Substitutions in a minibinder against a BON domain-containing protein

The surface this binder covers, on a BON domain-containing protein from Alphaproteobacteria, consists of a histidine-bearing loop and a helix that mixes charged side chains with an exposed leucine. The binder is a 76-residue minibinder that meets it with two helices. All structures and binding effects here are computed, and experiments would be needed to confirm them.

Target sequence: MTASDLEQLLIARLIRERGGTSQTWQRVLGKVIVRDTATHAHCNWDVRLNGTDAQCAAIEHLLDNVRLRHSIVTLD

Starting binder sequence: SLLEELENQEKQLKIQIKMYKQRIKNLKKKAKREGASQKIKDQIKETKKDRRQAKRLLKRVRKLIKEERRRQARNN

Predicted complex (target, then binder):
Amino acid sequence: MTASDLEQLLIARLIRERGGTSQTWQRVLGKVIVRDTATHAHCNWDVRLNGTDAQCAAIEHLLDNVRLRHSIVTLD
Amino acid sequence: SLLEELENQEKQLKIQIKMYKQRIKNLKKKAKREGASQKIKDQIKETKKDRRQAKRLLKRVRKLIKEERRRQARNN
């Protein structure tokens, strides 16, 4: 699974669970940051959320579910 | 099995949480020896965030293990 694959998965899950548009969730998620598994073996990706505190809190549960199932991604 | 997968995730998360704790401790020692540069301060902050994320995931995995054990007990 690549970082681009992960972004598409996150957007699809967010639309299904919370509604809205792909463009909205692309803006809120920002870029997927990929780190070296040598330093981040539990989950090598992160997102820098760009939204209100309420938006970020509401989706953190979804993000943690995805982290458990797709903890490691590759760069595109 | 689902239970075996969850138990493996629990083990890996516990190991990684200990590694983040040790990394923070080593960075704090470095800051005391050499002075707390902005780079070292940022590394400590990011590693604390990583540890918090891993601890959230560990709590979630433990809940899933408990639920799966109850489900299997009902089927026996």

At the start, binder Leu13, Gln16, Tyr20, Gln53 and Ala54 surround His42 in the target loop, while binder Arg56, Leu57, Arg60 and Val61 face the target helix. Each mutant is made from, and compared with, the best design so far.

With asparagine in place of Arg23 and leucine in place of Val61, would you call the binder stronger or weaker? Neither; it is predicted to be comparable. Arg23, on the binder's first helix, touches target Thr39 and hydrogen-bonds to its backbone, whereas the shorter asparagine finds no steady partner. On the second helix, Leu61 only grazes target Leu68, against which valine rested. Neither original contact seems essential, and the starting design stays.

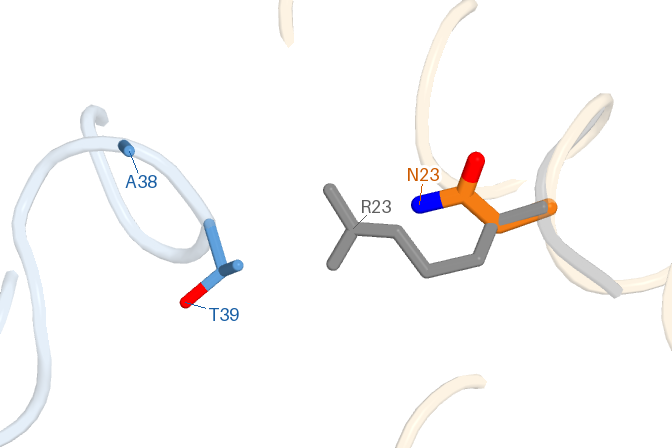
Asparagine in place of Arg23 near target Ala38 and Thr39, with the old side chain gray, the new one orange and target residues blue. The close-ups each come from a single predicted structure, whose polar contacts are dashed; a bond that most other predictions lack is treated as absent in the text.

If valine went in place of Gln16 and tyrosine in place of Leu57, would the complex be more or less stable? It is predicted to be far less stable. Gln16 lies against target Ala41 and His42, and Leu57 sits among target Asp64, Arg67 and Leu68. The mutant cannot be placed reliably on the target. A bulky tyrosine may not fit the leucine's space, but either substitution could be responsible, and neither is kept.

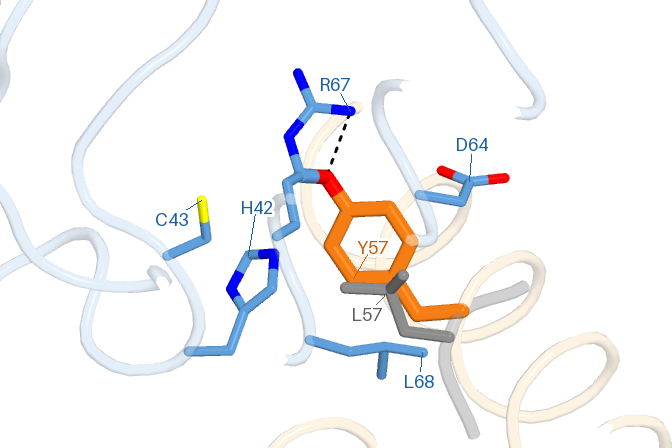
Tyrosine in place of Leu57, with target His42, Asp64, Arg67 and Leu68.

What would tyrosine in place of Ala54 and threonine in place of Val61 do to complex formation? It is predicted to be strongly disfavoured. The methyl group of Ala54 lies directly against target His42, so a large ring plausibly collides with the loop. Threonine also brings a hydroxyl to the hydrophobic contact with target Leu68. No dependable arrangement emerges to test either idea, and both substitutions are dropped.

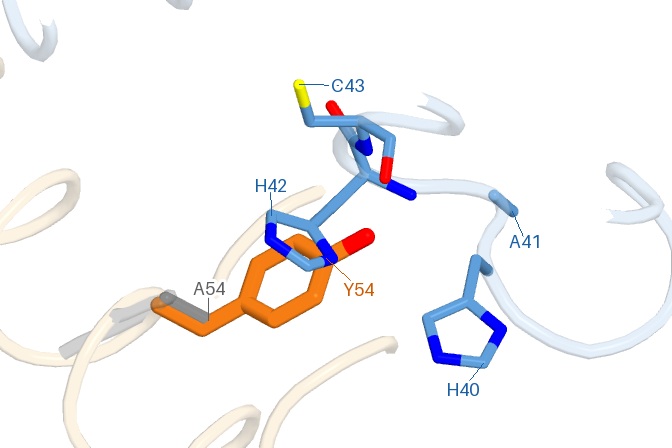
Tyrosine in place of Ala54, laid onto the earlier design's pose beside target His40, Ala41, His42 and Cys43.

Would serine in place of Asp50 and glutamine in place of Val61 make a stronger or weaker binder? Stronger, by prediction. Serine gives up the aspartate's hydrogen bond to target His40, and glutamine only brushes target Leu68. Binder Gln9 loses a hydrogen bond, and Leu13 loosens from target His42. However, binder Tyr20 gains hydrogen bonds to the backbone of target Ala41 and His42, and binder Arg56 settles against target Asp64. The benefit may come from this reseating, though it cannot be assigned to one substitution. Both are carried forward.

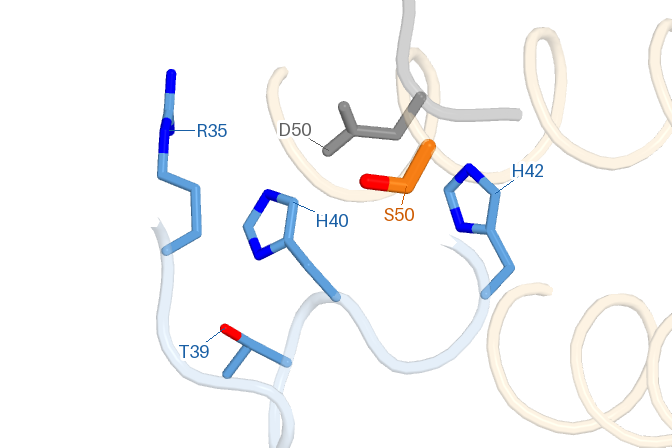
Serine in place of Asp50, with target Arg35, Thr39, His40 and His42.

With aspartate in place of Ser50 and leucine in place of Arg60, would the complex be more or less stable? It is computed to be about equally stable. Aspartate restores the hydrogen bond to target His40, while binder Tyr20 loses its bonds to the loop backbone. Leucine touches target Asp64 but cannot reproduce the arginine's hydrogen bonds to target His61 and Asn65. Gains and losses may cancel, and the best design so far is unchanged.

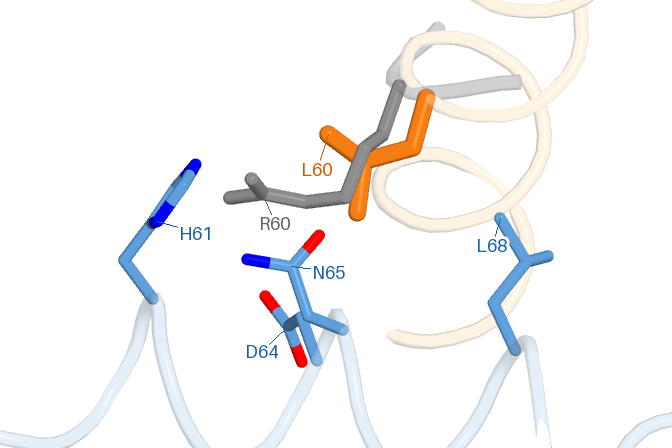
Leucine in place of Arg60, with target His61, Asp64, Asn65 and Leu68.

What do you predict for complex formation with serine in place of Tyr20 and glutamate in place of Arg56? It is expected to be heavily disfavoured. Tyr20 both leans on target His42 and hydrogen-bonds to the loop, and Arg56 forms salt bridges with target Glu60 and Asp64. The mutant has no convincing bound position. Serine is probably too short to stand in for tyrosine, and glutamate would face like charges. Their shares of the loss are unknown, and neither is kept.

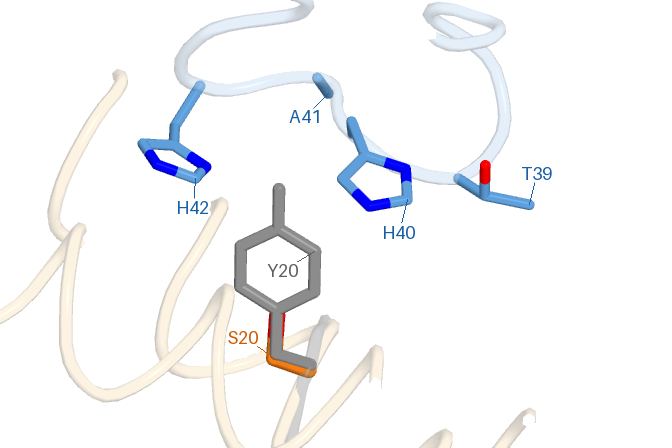
Serine in place of Tyr20, laid onto the earlier design's pose beside target Thr39, His40, Ala41 and His42.

Is the binder stronger or weaker with leucine in place of Ala54 and lysine in place of Arg60? It is predicted to be much weaker. Lysine keeps the charge, though it lacks the broad guanidinium group with which arginine can bridge target His61 and Asn65. Leucine adds bulk beside target His42, so crowding is again plausible. The mutant's placement is too uncertain to separate these explanations, and it is set aside.

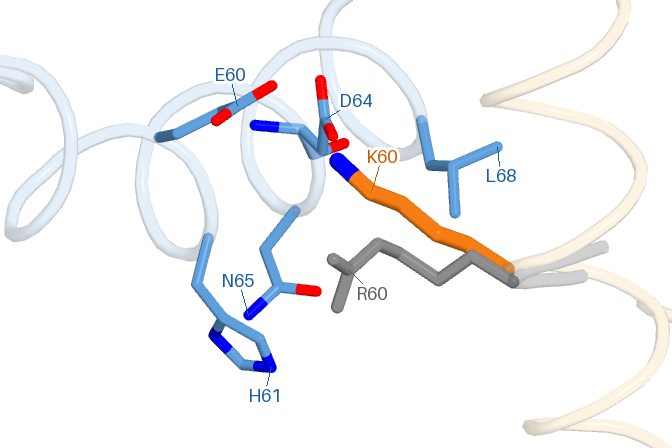
Lysine in place of Arg60, laid onto the earlier design's pose beside target His61, Asp64, Asn65 and Leu68.

If lysine went in place of Gln16 and isoleucine in place of Gln61, would the complex gain or lose stability? The modelled complex is far less stable. The contacts do not explain this: lysine still touches target Ala41 and His42, and isoleucine meets target Leu68 more fully than glutamine does. Partly burying a charge beside the loop might be costly, but that is conjecture. Neither substitution is retained.

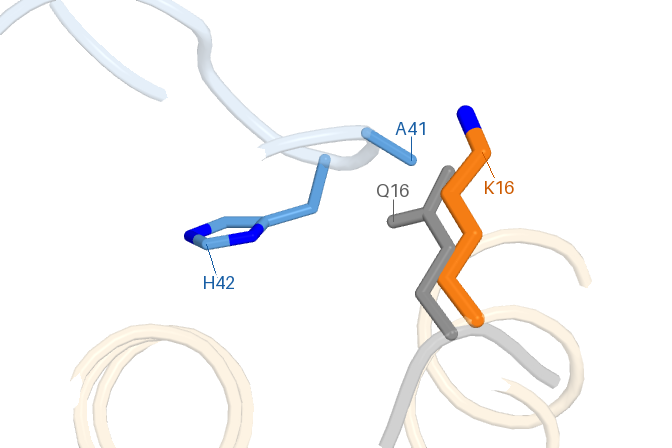
Lysine in place of Gln16, with target Ala41 and His42.

How would valine in place of Gln16 and tyrosine in place of Ser50 affect complex formation? It is predicted to be strongly disfavoured. Valine keeps contact with target Ala41 and His42, and tyrosine adds hydrogen bonds to target Arg35 and Asp46 while lying against both loop histidines. Binder Tyr20 loses its bond to the backbone of target His42, which hardly accounts for so large a fall. Both mutants containing Val16 fare badly, perhaps because valine suits helices poorly, but neither isolates it. The pair is dropped.

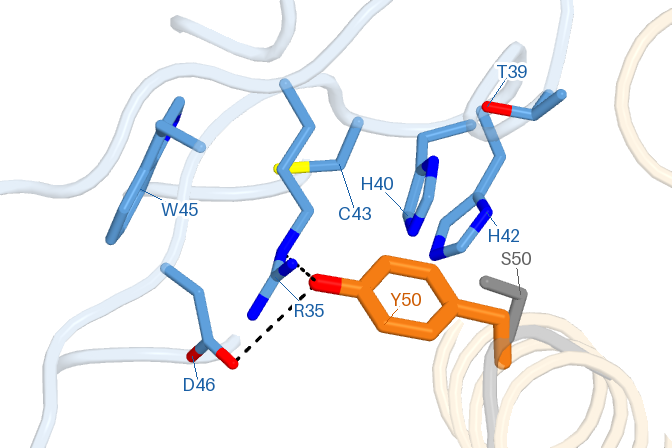
Tyrosine in place of Ser50, with target Arg35, His40, His42 and Asp46.

Would you call the binder stronger or weaker with asparagine in place of Ser50? It is predicted to be stronger. Serine only skims target His40 and His42, whereas asparagine rests against both and hydrogen-bonds to the backbone of target Thr39. Elsewhere, binder Gln61 closes on target Leu68, binder Glu46 loses its salt bridge to target Arg35, and binder Arg56 sits less snugly against target Asp64. This lone substitution earns the credit, probably because a neutral amide has the reach and the hydrogen-bond donor to engage the loop. Asn50 is carried forward.

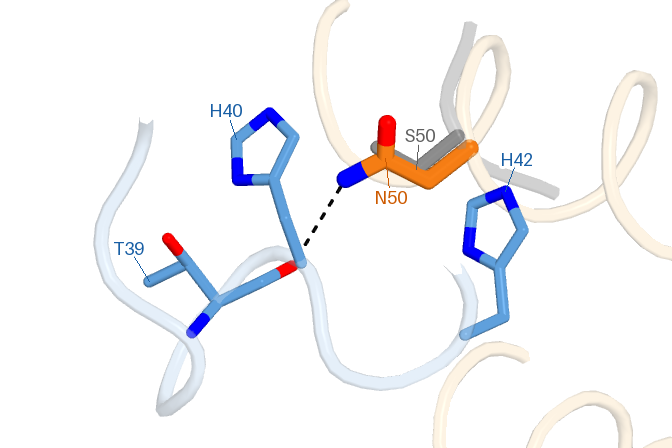
Asparagine in place of Ser50, with target Thr39, His40 and His42.

Would leucine in place of Arg23 and lysine in place of Leu57 leave the complex more or less stable? Much less stable, according to the prediction. Arg23 by now makes only glancing contact with target Thr39, so suspicion falls mainly on position 57. Lysine there would put a charge close to target Arg67 and the hydrophobic Leu68. This remains an inference, since no reliable bound structure results, and neither substitution is kept.

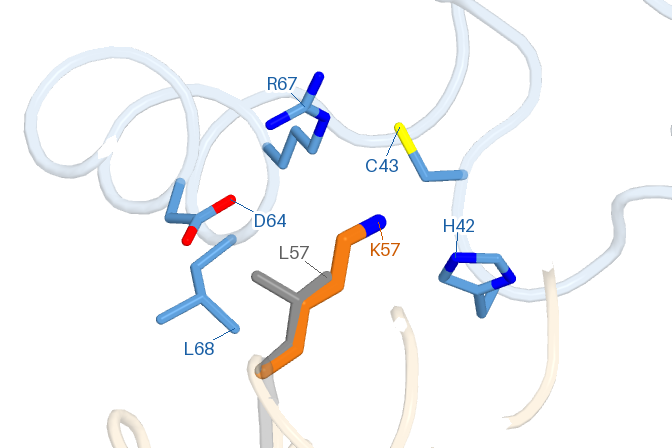
Lysine in place of Leu57, laid onto the earlier design's pose beside target Asp64, Arg67 and Leu68.

What happens to complex formation with proline in place of Glu46 and glycine in place of Ala54? It is computed to be heavily disfavoured. The original residues touch target His40 and His42 respectively, and the mutant finds no clear seat on the target. Proline interrupts helical hydrogen bonding, while glycine loosens the backbone and removes the alanine's methyl group. Either could unsettle the binder's second helix, and both are discarded.

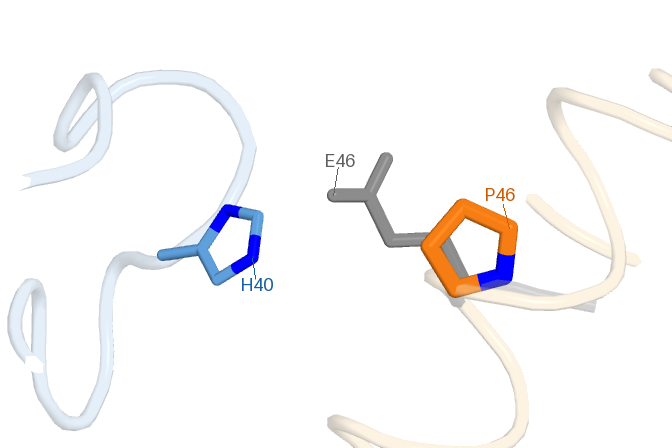
Proline in place of Glu46, laid onto the earlier design's pose beside target His40.

Would phenylalanine in place of Leu13 and methionine in place of Ala54 give a stronger or weaker binder? A far weaker one is predicted. Leu13 lies just within reach of target His42 and Leu68, and the new side chains cannot be located with confidence. Every mutant that replaces Ala54 fares badly, suggesting that larger residues crowd target His42 while glycine offers too little support. Each carries a second substitution, however, so the case is circumstantial. Leu13 and Ala54 stay.

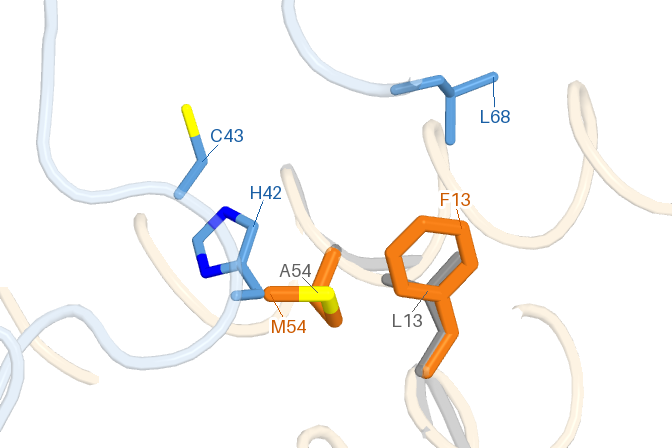
Phenylalanine in place of Leu13 and methionine in place of Ala54, laid onto the earlier design's pose beside target His42, Cys43 and Leu68.

If tyrosine went in place of Gln16 and leucine in place of Arg60, would the complex be more or less stable? It is predicted to be more stable. Tyrosine keeps contact with target Ala41 and His42, though it lacks the hydrogen bond that glutamine by now makes to the Ala41 backbone. Leucine lies along target Asp64, Asn65 and Leu68, giving up a hydrogen bond to Asn65 and contact with target His61. Burying more nonpolar surface may outweigh those losses. Leu60 also appeared in a mutant with little net change, so its own contribution is unclear. Both substitutions are carried forward.

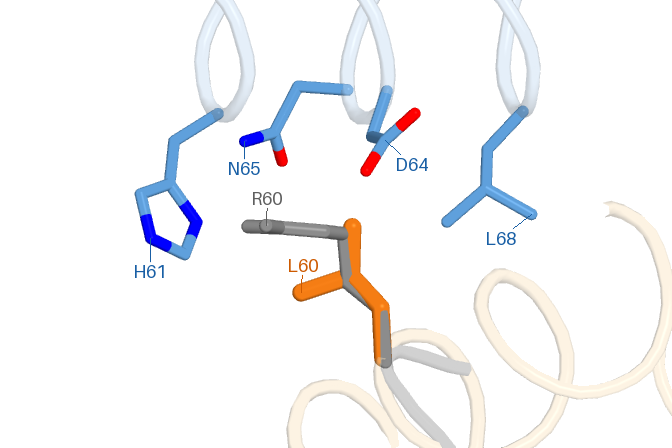
Leucine in place of Arg60, with target His61, Asp64, Asn65 and Leu68.

What would aspartate in place of Asn50 do to complex formation? It is predicted to be disfavoured. Aspartate exchanges the hydrogen bond to the target Thr39 backbone for one to target His40. Both it and binder Glu46 lose their close fit against His40, although binder Arg23 regains contact with target Thr39. Since aspartate and asparagine are nearly the same size, the loop appears to prefer the amide to a negative charge. Asn50 stays.

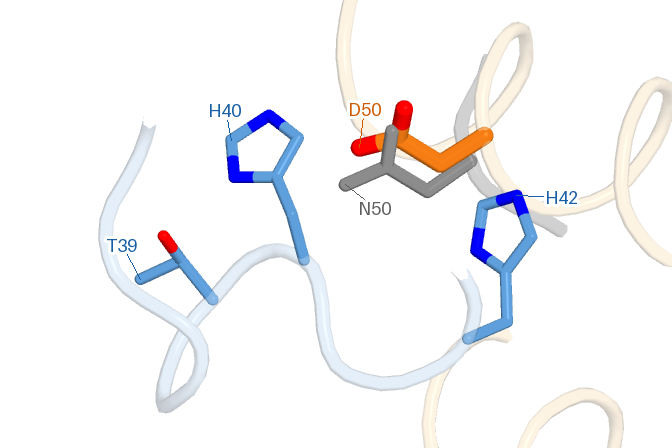
Aspartate in place of Asn50, with target Thr39, His40 and His42.

With leucine in place of Glu46 and methionine in place of Gln53, is the binder stronger or weaker? Neither; predicted binding is much as before. Leucine preserves the contact with target His40. Methionine still meets target Arg67 and trades a hydrogen bond to target His42 for nonpolar contact with it. Binder Tyr20 shifts a backbone hydrogen bond from target His42 to Thr39. These look like even exchanges, and the mutant is not adopted.

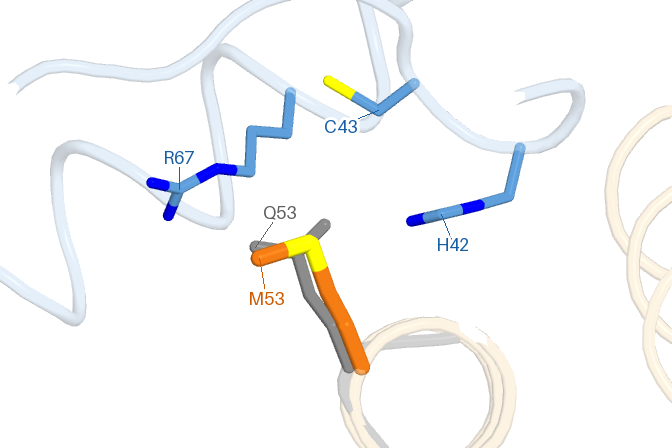
Methionine in place of Gln53, with target His42, Cys43 and Arg67.

The best design overall has tyrosine in place of Gln16, asparagine in place of Asp50, leucine in place of Arg60 and glutamine in place of Val61. It is predicted to bind far better than the start, and its interface is modelled with confidence.

Final binder sequence: SLLEELENQEKQLKIYIKMYKQRIKNLKKKAKREGASQKIKDQIKETKKNRRQAKRLLKLQRKLIKEERRRQARNN

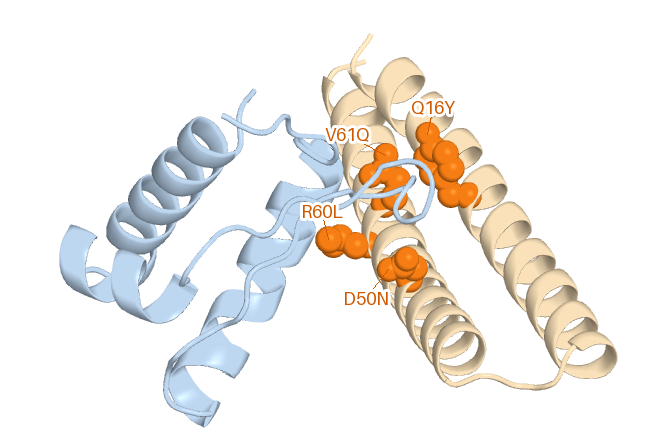
The whole final complex, with the target pale blue, the binder pale orange and the side chains that differ from the start as orange spheres.

At the target loop, the predictions favour enclosing His42 with aromatic side chains at binder positions 16 and 20 and a small alanine at 54. Binder Tyr20 and Asn50 add hydrogen bonds to the loop backbone. The preference for asparagine over serine or aspartate at 50 is the firmest lesson, because single substitutions support it. Binder positions 46 and 53 tolerate a joint change to leucine and methionine, and Arg23 appears dispensable.

Along the target helix, the predictions favour binder Arg56 opposite target Glu60 and Asp64, with leucines at binder positions 57 and 60 against target Leu68. Binder Gln61 also touches that leucine and, in the final model, hydrogen-bonds to target Arg69. On the evidence of paired substitutions, the changes to avoid in the binder are replacing Ala54, putting tyrosine or lysine at 57, putting valine or lysine at 16, shrinking Tyr20, reversing the charge at 56, and placing helix breakers in the second helix.